Scientist: The target is the putative HNH nuclease YajD from Bacillus: MENEQLIQLIKEDKLMKFYKSKEWRALRLKAIERAKHECEHCKQEGKVTTRDTLDKRGRKTKMDVNHIKPVKTHPHLALDLDNLEYLCVRCHNIADGKDKMISSSKPKFFSEERW

The starting nanobody, numbered sequentially rather than by antibody convention, is: AVQLQASGGGFVQPGGSLRLSCAASGFKIRRSLMGWFRQAPGKEREFVSAIRLILGETYYADSVKGRFTISRDNSKNTVYLQMNSLRAEDTATYYCARWKGSGRGLGDWSKSNLVWGQGTQVTVSS

Backbone model:
């Protein structure tokens, strides 16, 4: 899918066509394989989380491939494998909240005294 | 194996400039959070600068803002630190570092996620 086609889909509020595309479905699988079917953020915390991992209520964990830079604002990165992460829903929600904090409040946790 | 090779240090007079390089191997920098730290003799290692590669956001310690610029060349898998208007207090061993992850995860910015490269000496002296 060309960038101009994707930009037009964004203007028309028809991003479902992008997510149903052959190009997206193939790239999504590559991102899952790169992640070895594990949540990438959980792995960085030393935890193994897969779609077969059970939550506190015994339900399977929902997993999906997420864009680091959103498709609507960065259509040129929509099919860029490096712009994708495989995450559980919990880690996805945390990352979304963290992106908003970083963008609106400067990273005060960078202190010379704390390194 | 993940390796970070810092280079470009040397002797320079006050007011001078140096450009440090950090060549990475064993991973692609584009998805990483990378940065520079420095350590003067008898002092703790301190943060200098960082870049969230895919996000394009840069960060600087207050002591170097306006004088230092962090940048990258993804094709060379390399991060740079351009140091201008150097002062005697910039004298230190400079270390390239990588955090595991992109900076979007819980704890990505923590010390426990840091991987260090070899240092390069910068000496600012008249």
């Amino acid at each position: 899918m060309e960038n101009e086609q994707l930009i037009q889909l964004i203007k028309e509020d028809k991003l479902m066509k992008f997510y149903k595309s052959k190009e997206w479905r193939a790239l999504r699988l590559k991102a899952i394989e790169r992640a070895k079917h594990e949540c990438e953020h959980c792995k960085q915390e030393g935890k193994v989380t897969t779609r077969d991992t059970l939550d506190k209520r015994g339900r399977k964990t929902k997993m999906d491939v997420n864009h680091i830079k959103p498709v609507k604002t960065h259509p040129h990165l929509a099919l860029d494998l490096d712009n994708l992460e495989y995450l559980c829903v919990r880690c996805h929600n945390i990352a979304d909240g963290k992106d908003k904090m970083i963008s609106s409040s400067k990273p005060k946790f960078f202190s010379e005294e704390r390194w | 194996a993940v390796q970070l090779q810092a280079s470009g240090g040397g002797f320079v007079q006050p007011g001078g400039s140096l450009r440090l390089s950090c060549a990475a191997s064993g991973f692609k920098i584009r998805r990483s959070l990378m940065g520079w730290f420095r350590q003067a003799p008898g002092k703790e290692r301190e943060f200098v600068s960082a870049i969230r590669l895919i996000l394009g956001e840069t960060y600087y310690a207050d002591s170097v803002k306006g004088r230092f610029t962090i940048s990258r060349d993804n094709s060379k898998n390399t991060v740079y630190l351009q140091m201008n208007s150097l002062r005697a207090e910039d004298t230190a061993t400079y270390y390239c570092a990588r955090w595991k992850g992109s900076g979007r995860g819980l704890g990505d910015w923590s010390k426990s996620n840091l991987v260090w490269g070899q240092g390069t000496q910068v000496t600012v002296s008249s």

All structures and binding outcomes here are computed predictions, with nothing measured experimentally.

The binder's K100, in CDR3, grazes target Q44. Would the K100I variant bind less well than the starting design?

Colleague: Yes, it is predicted to bind less well. No reliable pose emerges, and that faint contact doesn't explain the loss. The starting design remains the parent, meaning the best so far.

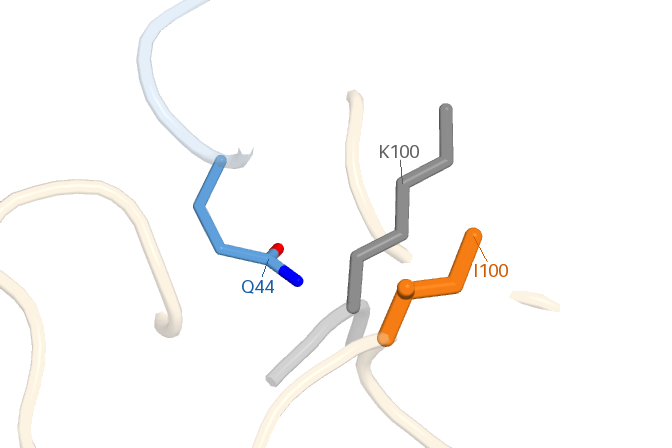
K100I beside target Q44, with the old side chain gray, the new one orange and the target blue. These views use one predicted model apiece and draw its polar contacts as dashes; only those that persist from model to model count as bonds in the text.

Scientist: Also in CDR3, G103 brushes target K98 and I102. What happens if we combine G103Y with K100I?

Colleague: Predicted binding gets weaker. The binder again has no convincing placement, so the tyrosine does not rescue K100I in this parent.

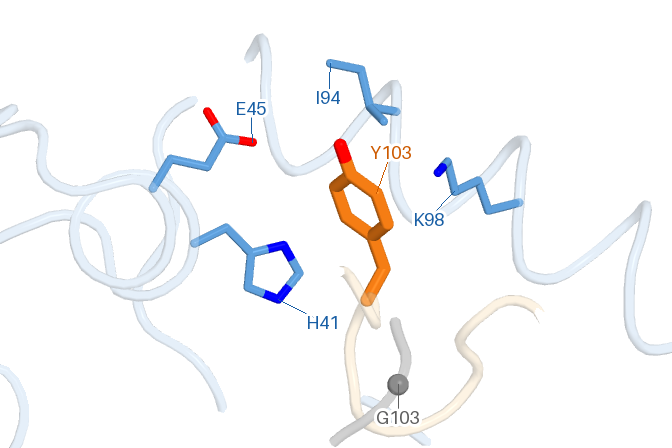
G103Y with target H41, E45, I94 and K98.

Scientist: E57 in CDR2 just reaches target I102, while W99 in CDR3 rests against target F110. Would E57N with W99P strengthen the grip?

Colleague: No, the modelled grip weakens, and the pose is uncertain. Proline removes an aromatic surface and may distort the loop, though E57N could also contribute.

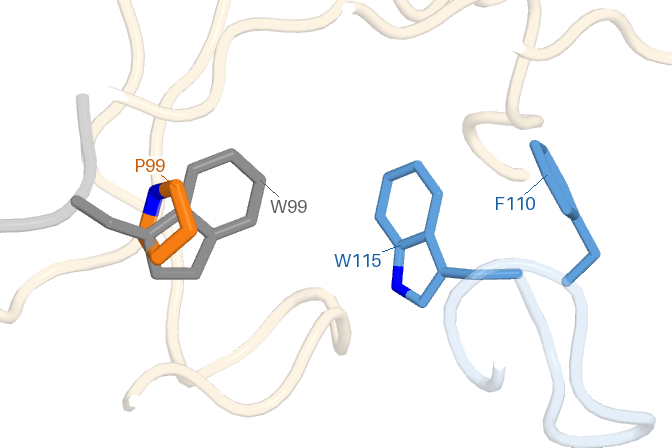
W99P with target F110 and W115.

Scientist: G105 in CDR3 hydrogen-bonds through its backbone to target K98. Does G105S do anything to binding at all?

Colleague: Yes, it weakens predicted binding, leaving no dependable pose. Perhaps that bond needs a backbone shape that glycine adopts more easily than serine.

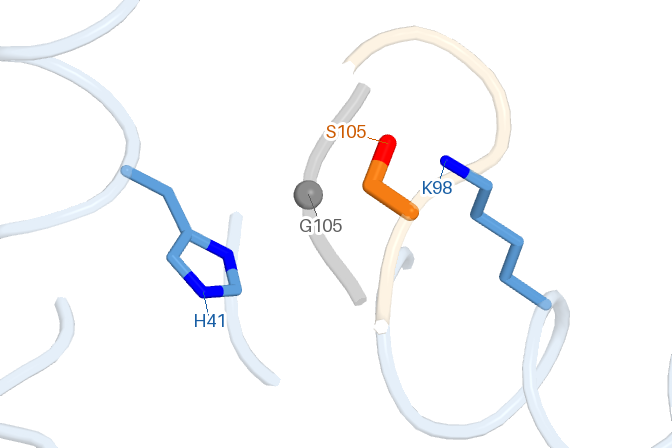
G105S overlaid on the parent's pose, with target H41 and K98.

Scientist: R30 in CDR1 forms salt bridges with target D80 and D82, and G101 in CDR3 skims target Q44. What is R30N with G101F likely to do?

Colleague: Likely diminish binding, with no clear pose predicted. Neutral asparagine cannot replace those salt bridges, and phenylalanine may crowd the loop. Either could be responsible.

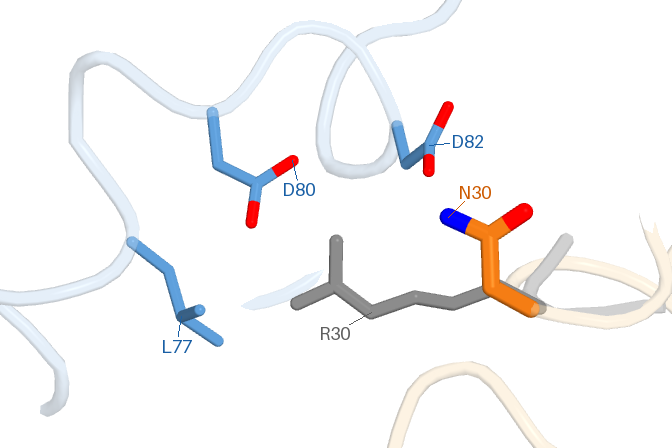
R30N overlaid on the parent's pose, with target L77, D80 and D82.

Scientist: R31 in CDR1 pairs with target E40 and hydrogen-bonds to the backbone of target D82 and L84, despite the target's positive R34 nearby. R104 in CDR3 pairs with target E85 and D99 and lies against I68 and A95. Would R31N with R104Y bind less well than the parent?

Colleague: Yes, less well in the prediction, and without a trustworthy pose. Losing both arginines probably leaves the target's acidic groups short of partners, but their individual costs cannot be separated.

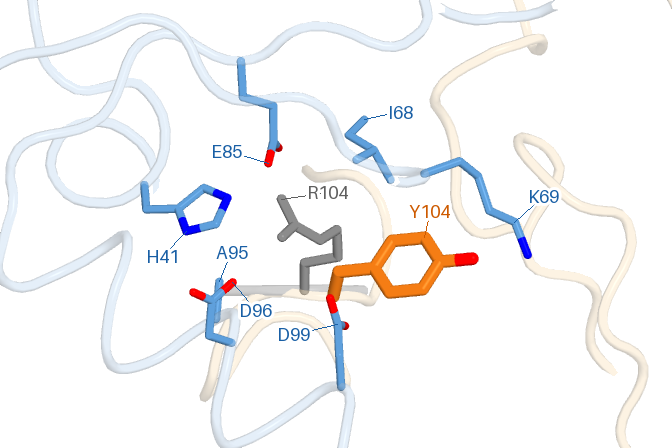
R104Y overlaid on the parent's pose, with target I68, E85, A95 and D99.

Scientist: M34 in CDR1 has no steady target contact, and binder G103 only brushes target K98 and I102. What happens if we go with M34T and G103Y?

Colleague: Predicted binding improves, and this design becomes the parent. T34 makes no lasting contact and Y103 merely grazes target Q44, but the pose shifts. In CDR2, I54 meets target L77, L55 trades target I68 and K69 for H74, and E57 pairs with target K69, while R52 loses its salt bridge to target D99. The gain may come from this repositioning, with neither substitution isolated as the cause.

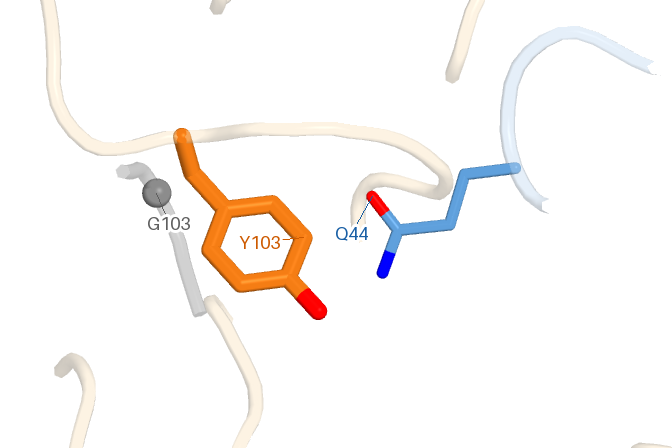
G103Y with target Q44.

Scientist: Binder R104 still pairs with target E85 and D99 and lies along I68 and A95. Would R104K strengthen the grip?

Colleague: No, the predicted grip is far weaker, with no reliable pose. Lysine keeps the charge, so arginine's reach and broad hydrogen-bonding head probably matter for engaging both acids.

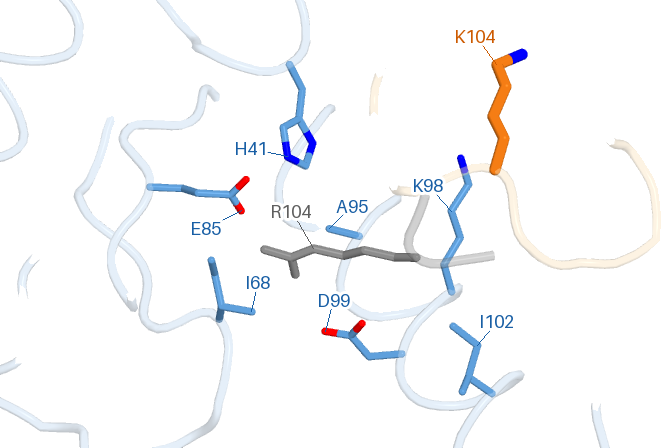
R104K overlaid on the parent's pose, with target I68, E85, A95 and D99.

Scientist: L114 in CDR3 sits against target W115. Does L114D together with R104K do anything to binding?

Colleague: Yes, it greatly weakens computed binding, and the placement is unresolved. Aspartate should suit a tryptophan surface poorly, but R104K alone already causes a large loss.

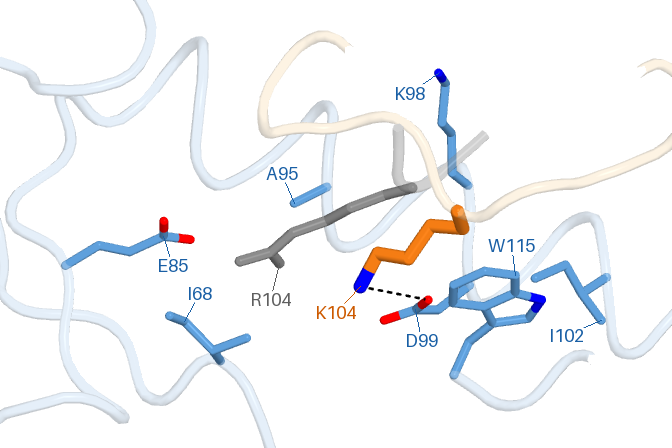
R104K with target I68, E85, D99 and W115.

Scientist: At that same contact with target W115, what is L114Y alone likely to do?

Colleague: Likely nothing much: predicted binding is about the same, so the parent stays. Y114 has no steady contact, binder F37 and K111 let go of target W115, and binder D108 stops leaning on target K98. The contacts don't explain why this costs so little.

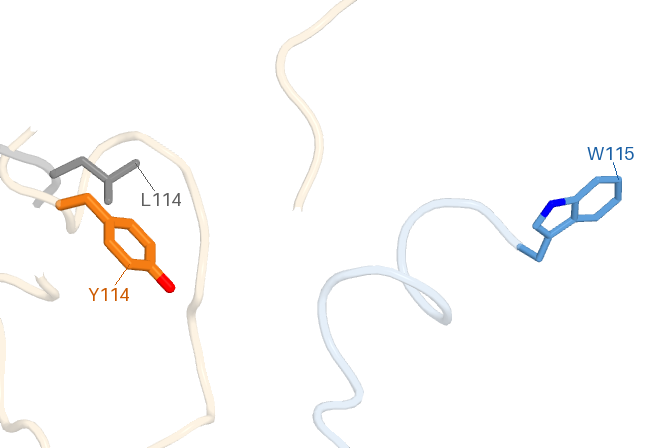
L114Y with target W115.

Scientist: In CDR3, G101 skims target Q44 and S110 has no regular partner. Would G101P with S110N bind less well than the parent?

Colleague: Yes, it is expected to bind far less well. There is no convincing pose to inspect. Proline may block a bend that glycine allows, although S110N could share the blame.

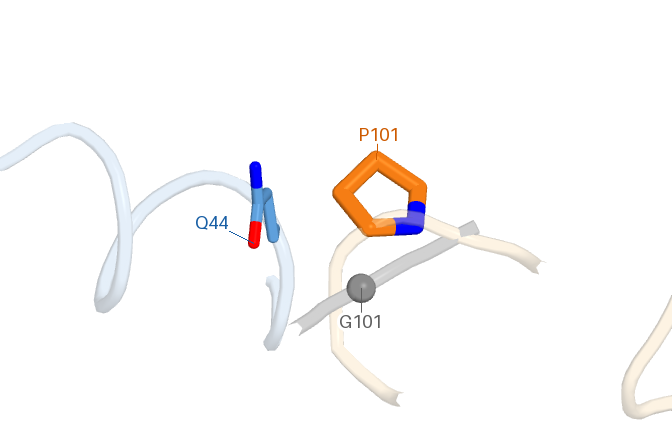
G101P overlaid on the parent's pose, with target Q44.

Scientist: Binder K100 now has no steady contact, and W109 in CDR3 rests on target F110. What happens if we go with K100I and W109F?

Colleague: Predicted binding improves greatly, giving a new parent. Binder F109 touches target F110 and W115, and I100 grazes target Q44. As the pose shifts, binder L53 and I54 gain target I68 and K69 respectively, and S102 hydrogen-bonds to target H41. Some packing goes, including binder L55 against target H74. The smaller ring may let CDR3 settle differently, but W109F is not tested alone. Since K100I hurts the starting design, its effect may depend on its neighbours.

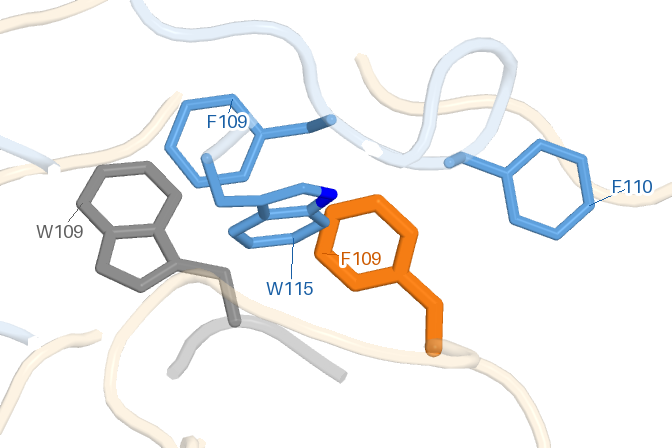
W109F with the old binder overlaid on the new pose, beside target F109, F110 and W115.

Scientist: Binder E57 pairs with target K69, and the backbone of binder G101 now hydrogen-bonds to target Q44. Would E57T with G101A strengthen the grip?

Colleague: No, the modelled grip weakens sharply, and the pose becomes doubtful. The lost salt bridge could explain it, as could a loop with no room for even a methyl group.

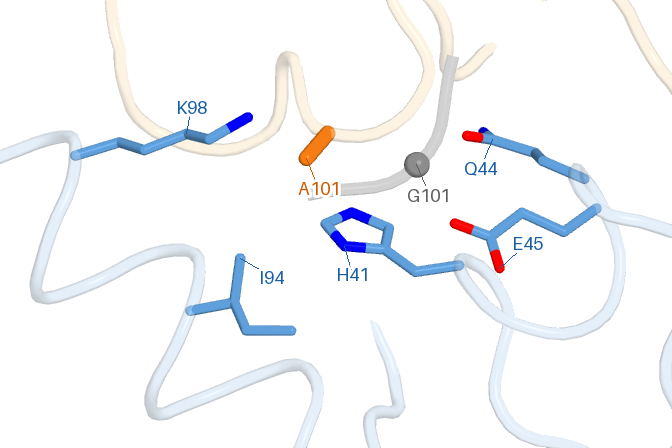
G101A with target H41, Q44, E45, I94 and K98.

Scientist: I54 in CDR2 nestles among target I68, K69, L77 and N83, while G107 in CDR3 has no lasting contact. Does I54K with G107Y do anything at all?

Colleague: Yes, predicted binding becomes much weaker, with no dependable placement. Lysine would bring charge into a partly hydrophobic patch beside the target's positive K69. Replacing the glycine might also strain CDR3.

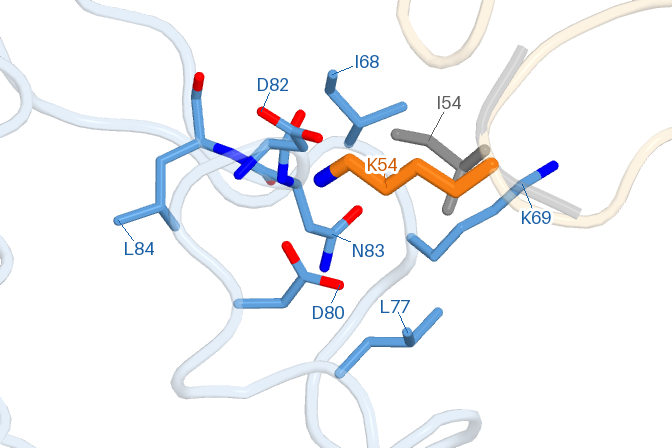
I54K overlaid on the parent's pose, with target I68, K69, L77 and N83.

Scientist: In this parent, R52 in CDR2 pairs with target D99 again, but sits close to target K69. What is R52S likely to do?

Colleague: Likely enhance binding, according to the prediction, so it is carried forward. S52 makes no steady contact. Binder L55 regains target H74 and L114 regains target W115, while I54 and L55 leave target L77. Relief from repulsion by K69 may outweigh the lost salt bridge, especially as binder R104 still pairs with D99.

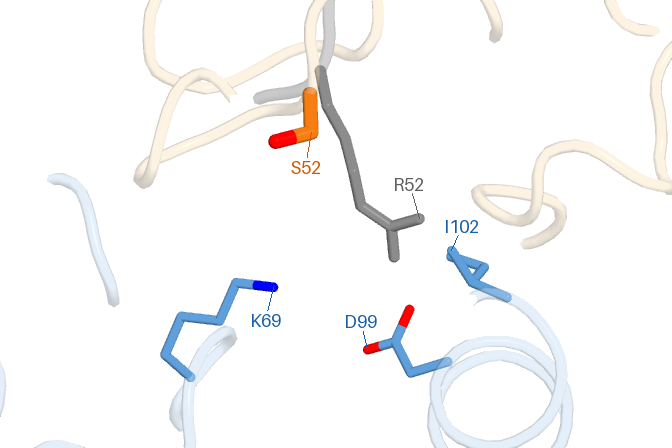
R52S with target K69, D99 and I102.

Scientist: Binder I100 lies against target Q44, and R104 hydrogen-bonds to target H41 besides bridging E85 and D99. Would I100R with R104Y bind less well than the parent?

Colleague: Yes, it is computed to bind less well. In a shifted pose, R100 hydrogen-bonds to the backbone of target Q44, but Y103's neighbour Y104 only brushes target H41, K98 and I102. Binder S102 also loses target C91 and I94. The missing salt bridges are a plausible cause, though I100R may contribute.

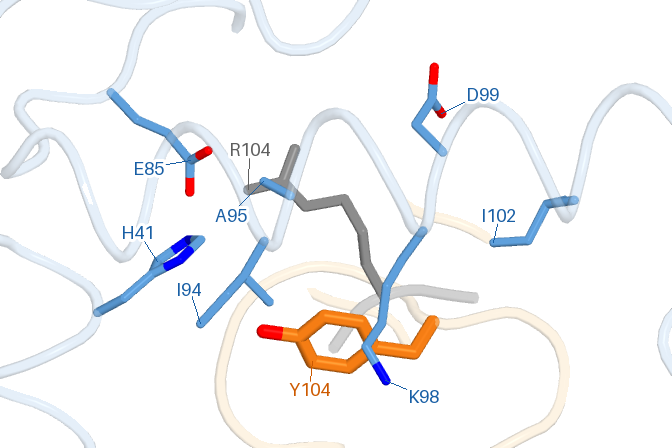
R104Y with target H41, E85, K98, D99 and I102.

Scientist: L55 in CDR2 sits against target K69 and H74. What happens if we go with L55F?

Colleague: Predicted binding gets much weaker. F55 touches target H74 and L77 but no longer K69, and binder I54 loses target D82. The larger, rigid ring may disturb the loop's fit, although these modest changes don't fully explain so large a drop.

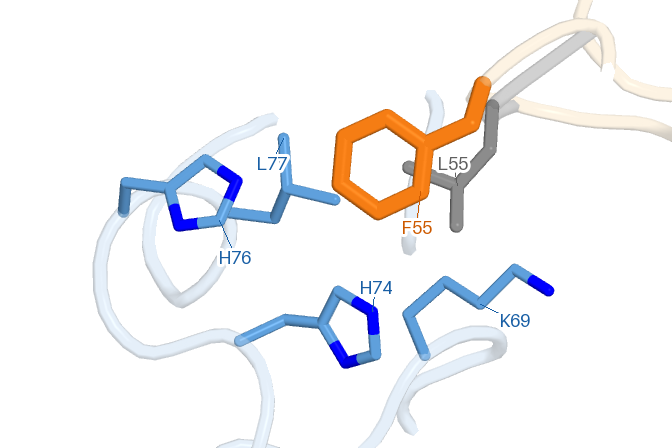
L55F with target K69, H74, H76 and L77.

Scientist: Which design ranks highest overall?

Colleague: The one carrying M34T, R52S, K100I, G103Y and W109F, predicted to bind far better than the start and with a confidently modelled interface. Its sequence is: AVQLQASGGGFVQPGGSLRLSCAASGFKIRRSLTGWFRQAPGKEREFVSAISLILGETYYADSVKGRFTISRDNSKNTVYLQMNSLRAEDTATYYCARWIGSYRGLGDFSKSNLVWGQGTQVTVSS

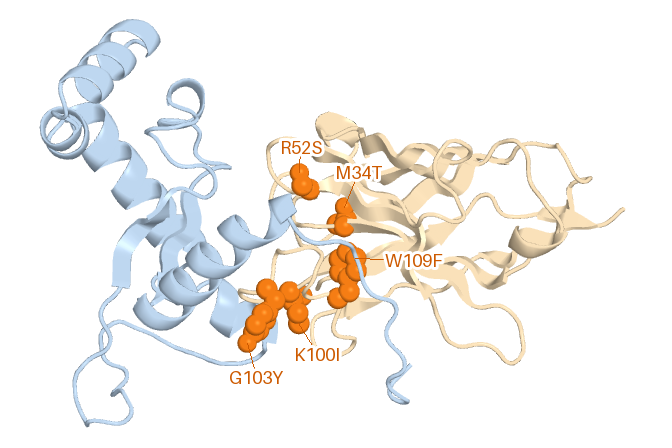
The final complex, with the target pale blue, the binder pale orange and side chains that differ from the start as orange spheres.

Scientist: What does this target want from a binder?

Colleague: The predictions favor positive side chains facing its acids: binder K28 and R30 at target D82, R30 also at D80, R31 at target E40, and R104 between target E85 and D99. Position 104 has the clearest evidence, since even lysine falls far short of arginine.

They also favor aliphatic residues at binder positions 53 to 55, against target I68, K69 and H74. In CDR3, I100 meets target Q44, S102 hydrogen-bonds to target H41, Y103 covers target I94 and K98, and F109 rests on target P107 and F110. Binder F37, L114 and W116 help surround target W115, though tyrosine is tolerated at 114.

Finally, they favor keeping binder G105 and, less certainly, G101, which only changes alongside other positions. They argue against phenylalanine at 55, against positive charge near target K69, where a small serine at 52 does better, and tentatively against proline at 99 or 101.